Engineer: The target is Minor tail protein: MSTTVIRAIGELTPPPPEPVAVQIVEVHASRIELRAGDQTISVATLFSRGPSWVVDPSIPGVPPCPAFLVTNRSEAIDALTQVGHIYVAAKTGEIK

The starting antibody Fv, with its heavy chain (HC) and light chain (LC) each numbered sequentially, is: VH: EVQLQESGTELVKPGASVKISCKASGYTFTSYQMHWVKQRPEQGLEWIGYILTSLGIAKYNEKFKVKATLTADQSSSTAYMQLNSLTSEDSAVYFCKRERLSSDYYDYWGQGTTLTVSS VL: DIELTQSPSSLSASLGGKVTITCKASQDIHKILGWYQHKPGKGPRLLIHYTSKLQPGIPSRFRGSGSGRDYSFSISNLEGGDIATYYCLQDLESYTFGGGTKLEIK

Predicted starting complex, target first:
């Protein structure tokens, strides 16, 4: 999901905004990350031996929020997905 | 300015218990984990565990699961570690450190609490 | 539990020189490894996180690299202020410190 910016000689238009893409990566059986490229945006980790997961909903450059528990892996992915939606909205739709 | 102020040096007898405090200031206490680390000159650094300060729930290194109890008081922005059934092997410097699950590059430590267990 | 084997346990080097410290994990830790500096009488200080990313204010003569189970840390152009004990830390699971490396400078 990368956008190539091409500028011809004599053009004075600003480059187009780059698309913002995030993905959820299972780094380990006990750790799931929300990433933008190589940058880790948010994290969920298995609490103790499970089944609960701890989710850190904070994103870089924003005042951090308290971590919270969810009951299973699927809910951890759902939580990180919501963080991803917020991150993408902040980067593309609400900052022009 | 972020500061973590630990309780002072403790001299205690074997078999007793001690409760070490870590008072946080300069940030929102409930937005970060508080970790505890044991330091002995010959053994290096050992992670004891962390507490999710907003939830009061702790995760422990298995080695310390019986020895240590981590708590937090949100109203005073203070984390605590109680060490039980003290022996000479518990003599060490104990650090609290602030951290988050996602690394955002802010690493703050208390000044350390020296615990000496002797008769 | 994930174990970290750090080598060497001690070393001595000259001012202006370079040292390299290694850290081997008992399993793949996916680059989730940091390097700490610890001087007596002070709390430890994080130098590098995620294998190679320098903390703010840490000079580029500190460098980390690695992947999988094998990681290394180097200090170039050694200064007297680099006398310390250095530790690797994995925080993928149950946080583990390496055994430490005591650096002396002649």
């Amino acid at each position: 999901m990368s956008t190539t910016v091409i500028r011809a000689i004599g053009e004075l238009t600003p480059p187009p905004p780059e698309p913002v893409a995030v993905q959820i990566v299972e780094v380990h059986a006990s750790r799931i990350e929300l990433r933008a490229g190589d940058q880790t945006i948010s994290v969920a980790t298995l609490f103790s031996r499970g089944p609960s997961w701890v989710v850190d909903p904070s994103i870089p450059g924003v005042p951090p929020c308290p971590a919270f528990l969810v009951t299973n892996r699927s809910e951890a992915i759902d939580a990180l997905t919501q963080v991803g939606h917020i991150y993408v909205a902040a980067k593309t739709g609400e900052i022009k | 300015e972020v500061q973590l102020q630990e309780s002072g040096t403790e001299l205690v007898k074997p078999g007793a218990s001690v409760k070490i405090s870590c008072k946080a200031s300069g940030y929102t206490f409930t937005s970060y984990q508080m970790h505890w680390v044991k330091q002995r000159p010959e053994q290096g650094l050992e992670w004891i565990g962390y507490i999710l300060t907003s939830l009061g729930i702790a995760k422990y290194n298995e080695k310390f699961k019986v020895k240590a109890t981590l708590t937090a008081d949100q109203s005073s922005s203070t984390a605590y570690m109680q060490l039980n059934s003290l022996t000479s092997e518990d003599s060490a410097v104990y650090f609290c450190k602030r951290e988050r699950l996602s690394s955002d590059y802010y690493d703050y430590w208390g000044q350390g609490t020296t615990l000496t267990v002797s008769s | 539990d994930i174990e970290l084997t750090q080598s060497p346990s001690s070393l001595s080097a000259s001012l202006g020189g370079k040292v390299t410290i290694t850290c081997k994990a008992s399993q793949d830790i996916h680059k989730i490894l940091g390097w700490y500096q610890h001087k007596p009488g002070k709390g430890p200080r994080l130098l590098i996180h995620y294998t190679s990313k320098l903390q703010p204010g840490i000079p580029s003569r500190f460098r980390g690299s690695g992947s999988g189970r094998d990681y290394s840390f180097s200090i170039s152009n050694l200064e007297g202020g680099d006398i310390a004990t250095y530790y690797c830390l994995q925080d993928l699971e149950s946080y583990t410190f390496g055994g430490g490396t005591k650096l002396e400078i002649k």

Analyst: All structures and outcomes here come from a prediction model, so real binding may differ.

Engineer: What does LC D91G do in CDR-L3?

Analyst: Predicted binding is unchanged, so the starting design remains our template. The aspartate only grazes target R31. Glycine makes a backbone hydrogen bond to it, but with no net benefit.

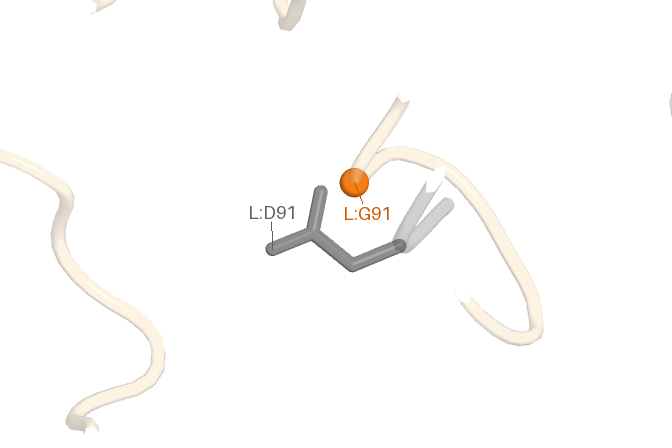
LC D91G, with no target residue near enough to draw; close-ups show old side chains in gray, new ones in orange and target residues in blue. Each close-up shows one of several predicted models, with close polar atoms joined by dashes; the text counts only contacts that most of the models share.

Engineer: And HC R100P, in CDR-H3?

Analyst: That is a large predicted loss. The arginine forms a salt bridge with target D56 and lies against S58 and P64. Proline removes the charge and constrains the backbone, and the model cannot place this variant reliably.

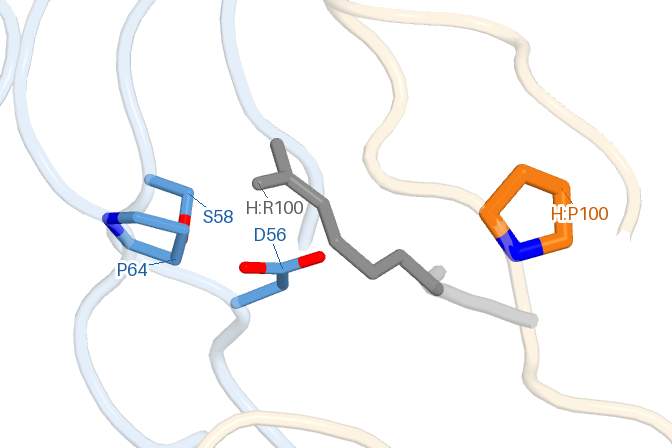
HC R100P with target D56, S58 and P64.

Engineer: How does LC L92V fare?

Analyst: It is predicted to bind better and becomes the template. Leucine touches target H28 and R31, while the shorter valine packs only against H28. Nearby, LC E93 picks up H28 and LC Y50 reaches target D38, though CDR-H2 loses contacts. The smaller side chain may let the light chain settle differently.

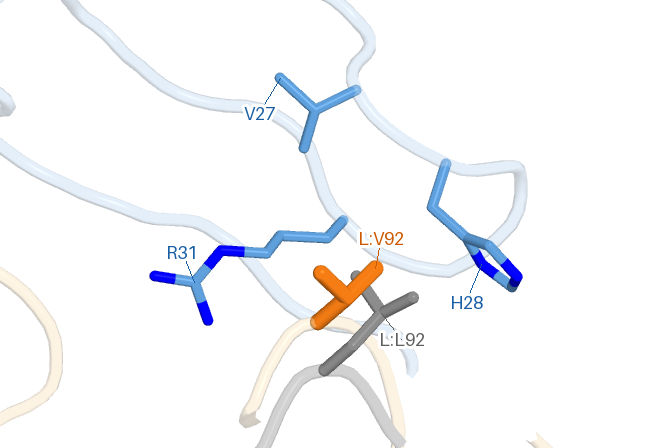
LC L92V with target V27, H28 and R31.

Engineer: What about HC Y32F, in CDR-H1?

Analyst: The prediction hardly moves, and the template stays. Either ring rests on target P64, so the hydroxyl appears dispensable.

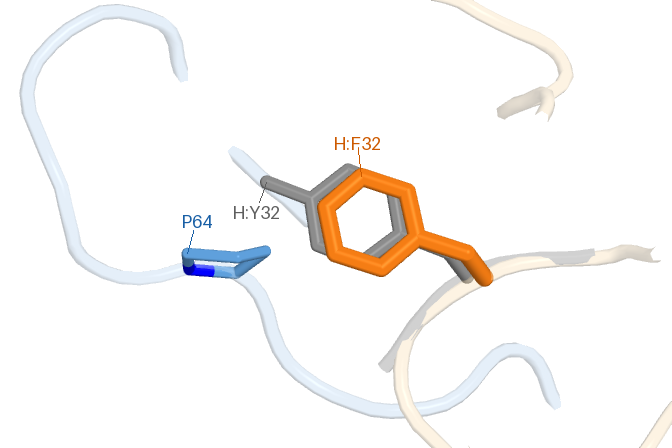
HC Y32F with target P64.

Engineer: What happens with LC I32Y, in CDR-L1?

Analyst: It gives a predicted gain, and we carry it forward. In the template, isoleucine touches only target V27. Tyrosine keeps that contact, extends to R31 and E33 on a target strand, and hydrogen bonds to E33. A ring with a polar tip seems to suit this mix of greasy and charged side chains, even though two backbone hydrogen bonds disappear elsewhere.

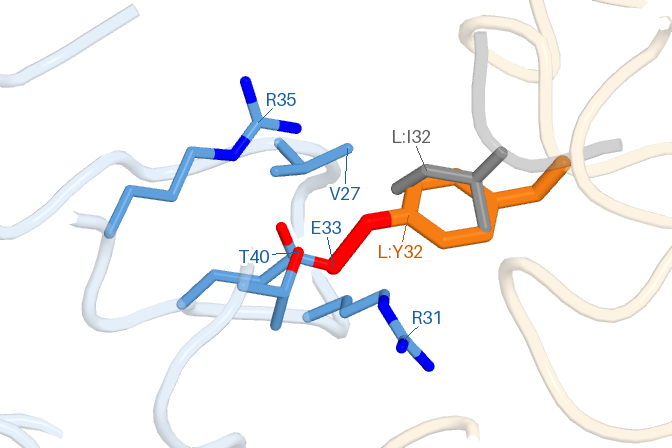
LC I32Y with target V27, R31, E33, R35 and T40.

Engineer: And leucine at HC 100, R100L?

Analyst: The variant is predicted to bind far worse, with no dependable pose. Leucine cannot replace the salt bridge to target D56. Since it spares the backbone proline's constraint, the missing charge is the likely common cause.

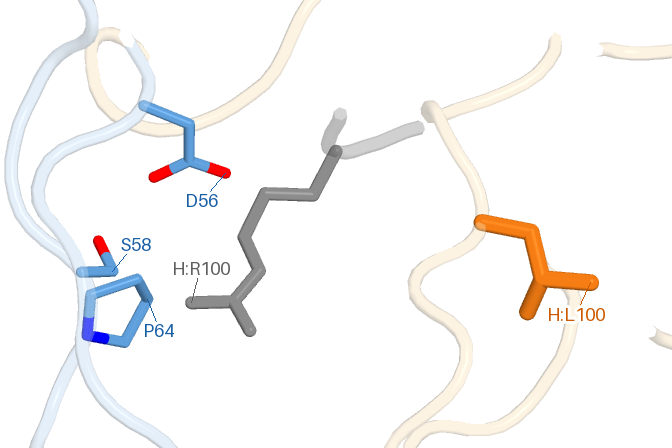
HC R100L laid onto the template's pose, with target D56, S58 and P64.

Engineer: Next door, what does HC L101S do?

Analyst: It brings a large predicted loss. Leucine packs against V43, V54 and D56 on the target's strands, and its backbone hydrogen bonds to R31. Small, polar serine probably leaves the two valines uncovered, and no convincing complex emerges.

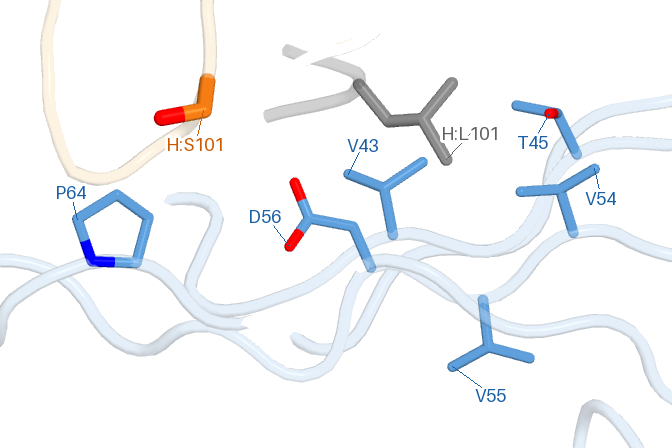
HC L101S laid onto the template's pose, with target V43, T45, V54, V55, D56 and P64.

Engineer: How about HC T30Y, in CDR-H1?

Analyst: It is predicted to bind worse. Tyrosine packs against target P66, a loop residue that threonine only brushes, while HC K59 loses its contact with target F47. The ring may shift the heavy chain, but the contacts give no clear explanation.

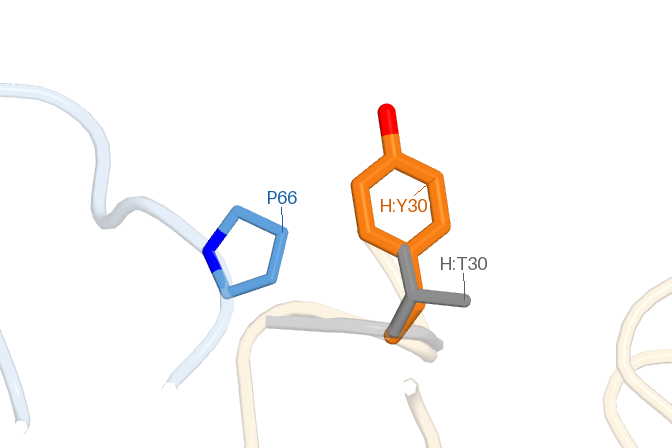
HC T30Y with target P66.

Engineer: What does threonine do at HC 101, L101T?

Analyst: Predicted binding is far worse. Threonine loses leucine's hold on target V43 and V54 and merely skims D56 and P64. The pose changes, and HC R100 loses its salt bridge. New hydrogen bonds from HC S102 and S103 to the target's backbone do not compensate.

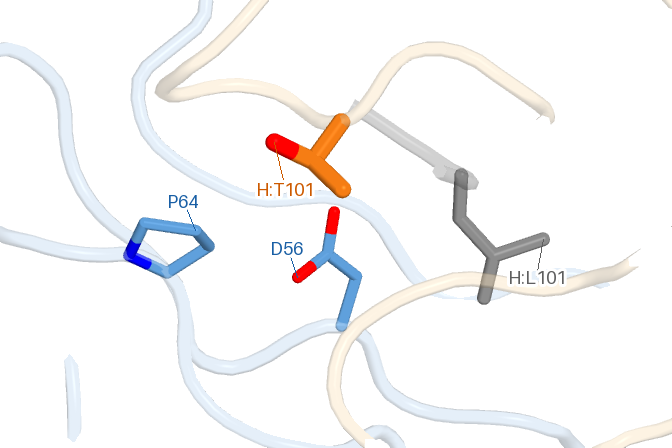
HC L101T with target D56 and P64, the old binder laid onto the new pose.

Engineer: And HC I57V, in CDR-H2, together with HC L101N?

Analyst: The pair gives a large predicted loss. Valine keeps target F47 but gives up L69. Asparagine leaves target V43 and V54, and the HC R100 salt bridge breaks again. Neither mutation is isolated, although the result resembles the other polar replacements at HC 101.

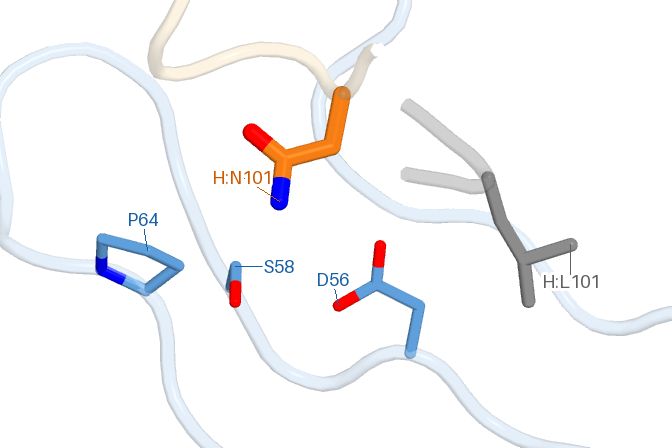
HC L101N with target D56, S58 and P64, the old binder laid onto the new pose.

Engineer: What about HC S103L, further along CDR-H3?

Analyst: This variant is predicted to bind better and takes over as the template. Serine has no consistent contact, whereas leucine lies against target S42, V43 and D56. It plausibly extends the hydrophobic cover that HC L101 gives these strands. HC S102 also gains a backbone hydrogen bond to target R31, though HC K65 comes near the like-charged target R49.

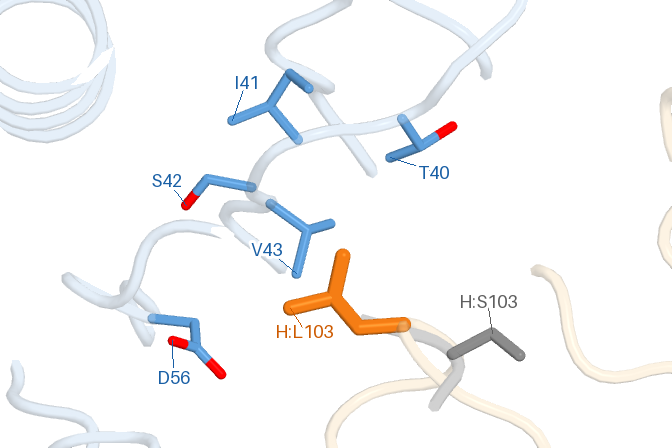
HC S103L with target T40, I41, S42, V43 and D56.

Engineer: How does HC R100K compare?

Analyst: It is a predicted loss, though milder than with proline or leucine. Lysine keeps the salt bridge to target D56 and adds hydrogen bonds to S58 and the C65 backbone. However, arginine's packing on P64 goes, as do the HC S102 bond to target R31 and the HC L103 contact with S42. Charge seems to preserve the pose, while arginine's broad, flat tip may fit better.

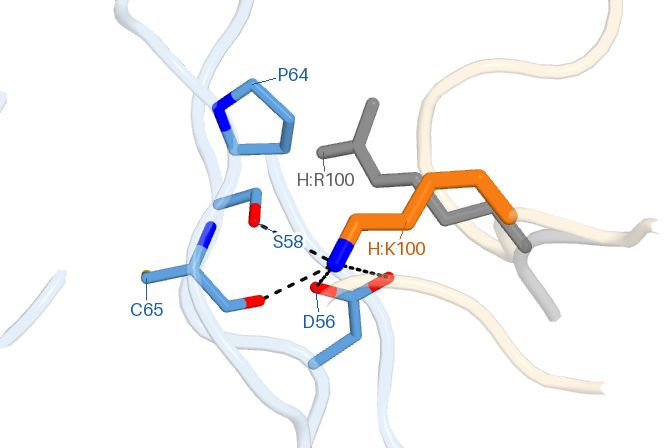
HC R100K with target D56, S58, P64 and C65.

Engineer: And HC L55A combined with HC R100K?

Analyst: That is also predicted to bind worse than the template. Alanine in CDR-H2 gives up leucine's contact with target L69, and lysine makes the same contacts as before. Lysine alone already gives a loss, so alanine's share is unclear.

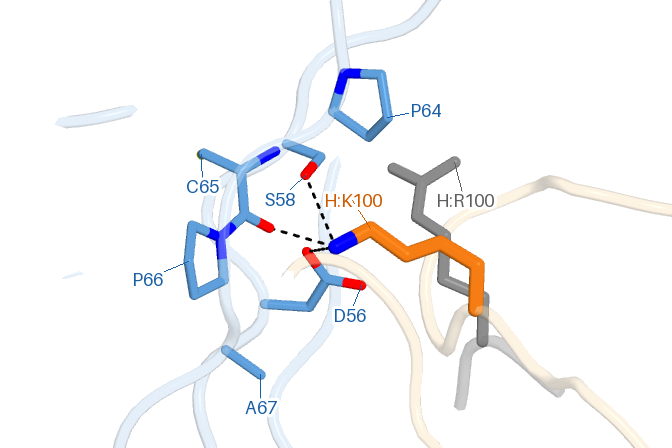
HC R100K in the double variant, with target D56, S58, P64, C65, P66 and A67.

Engineer: What do HC I57A and HC K59Y do together?

Analyst: They give a predicted gain, and both enter the template. Alanine keeps target F47 and releases L69, which HC L52 picks up. Tyrosine packs against F47 and S48 as lysine does, but without the hydrogen bond to the L46 backbone. LC D1 gains a salt bridge to target R49, and HC K65 moves away from that arginine. An uncharged ring may suit this aromatic, positively charged loop, but neither mutation can take sole credit.

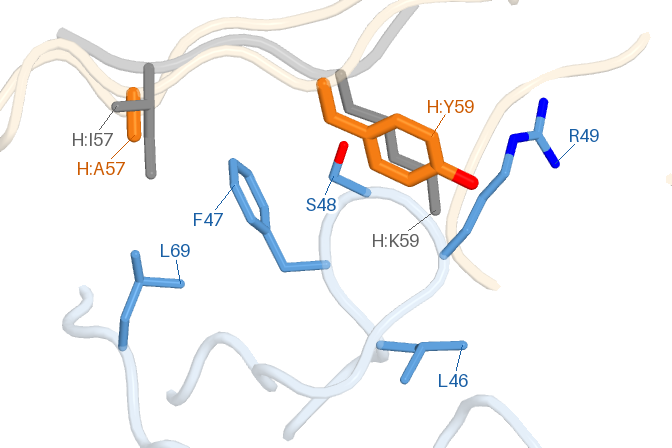
HC K59Y and HC I57A with target L46, F47, S48, R49 and L69.

Engineer: What if HC 57 then becomes phenylalanine, A57F?

Analyst: Predicted binding stays level, so alanine remains. The ring keeps target F47 and adds L69, while the light chain loses hydrogen bonds to target R31. Extra bulk here brings no apparent advantage.

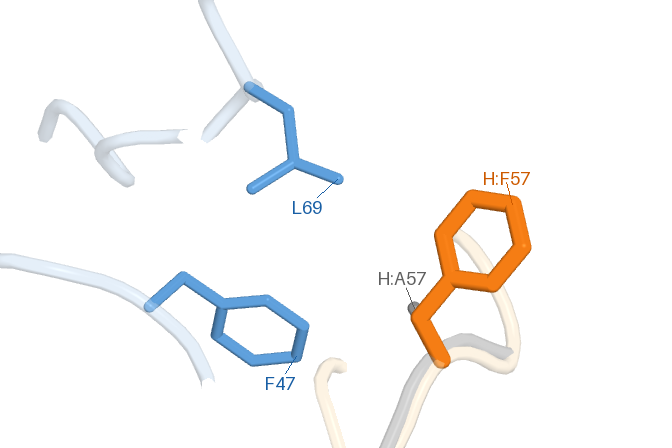
HC A57F with target F47 and L69.

Engineer: And HC T30V?

Analyst: There is no real predicted change, and threonine stays. Valine packs more closely on target P66. As with tyrosine, making that contact yields no gain.

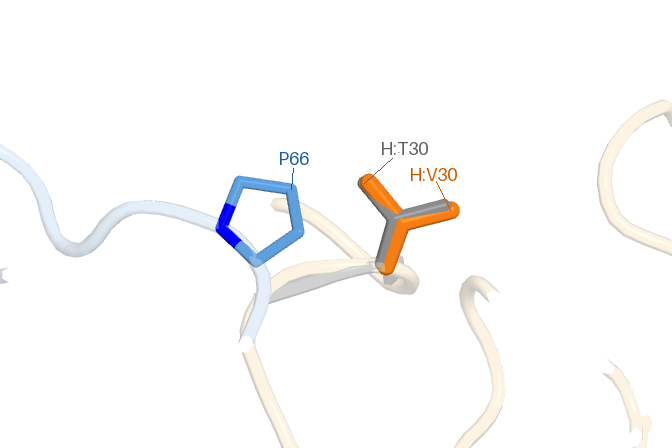
HC T30V with target P66.

Engineer: What does LC H30D do in CDR-L1?

Analyst: It is predicted to bind about equally well, leaving the template as it is. Histidine packs against target V27 and H28 and hydrogen bonds to the V27 backbone, whereas aspartate scarcely reaches either. Those contacts apparently contribute little.

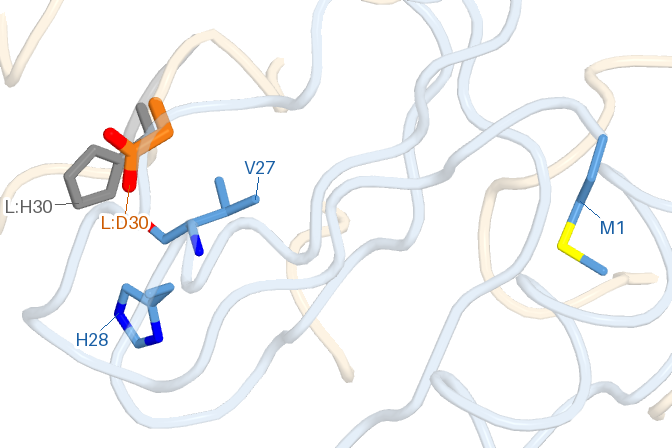
LC H30D with target M1, V27 and H28.

Engineer: How about HC L52V, in CDR-H2?

Analyst: The predicted outcome is neutral, and leucine is retained. Valine keeps target F47 but loses V54 and L69, and light chain bonds to target R31 go too. The contacts do not explain why this costs so little.

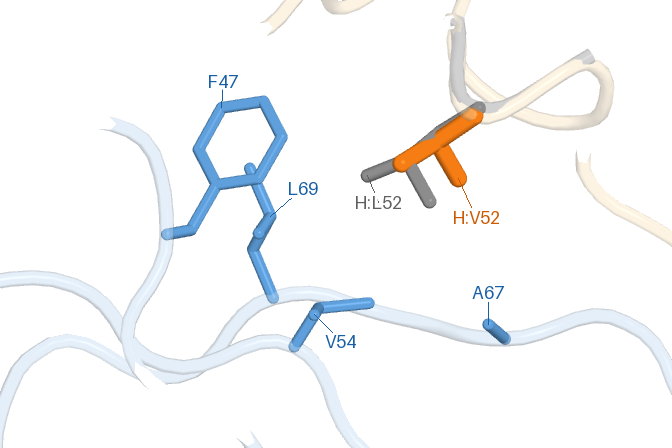
HC L52V with target F47, V54, A67 and L69.

Engineer: Which design is best overall?

Analyst: The one carrying LC L92V, LC I32Y, HC S103L, HC I57A and HC K59Y. It has a confidently modelled interface and is predicted to bind far better than the start: VH: EVQLQESGTELVKPGASVKISCKASGYTFTSYQMHWVKQRPEQGLEWIGYILTSLGAAYYNEKFKVKATLTADQSSSTAYMQLNSLTSEDSAVYFCKRERLSLDYYDYWGQGTTLTVSS VL: DIELTQSPSSLSASLGGKVTITCKASQDIHKYLGWYQHKPGKGPRLLIHYTSKLQPGIPSRFRGSGSGRDYSFSISNLEGGDIATYYCLQDVESYTFGGGTKLEIK

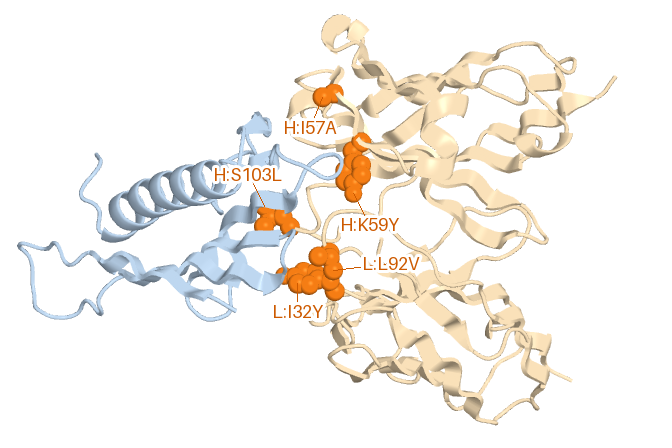
The final complex, with the target in pale blue, the binder in pale orange and side chains that differ from the start as orange spheres.

Engineer: So what does this target want from a binder?

Analyst: The predictions favor a CDR-H3 anchor, with arginine at HC 100 pairing with target D56, leucine at HC 101 covering V43 and V54, and another leucine at HC 103 against S42 and V43. On the light chain, they favor tyrosine at LC 32, reaching target R31 and E33, and a compact valine at LC 92 beside H28. Around target F47, they favor HC A57 and Y59 as a pair.

They argue against replacing HC R100, even with lysine, against smaller polar residues at HC 101, and against tyrosine at HC 30. The swaps tried at HC 32, HC 52, LC 30 and LC 91 make little difference, and an added contact does not by itself mean better predicted binding.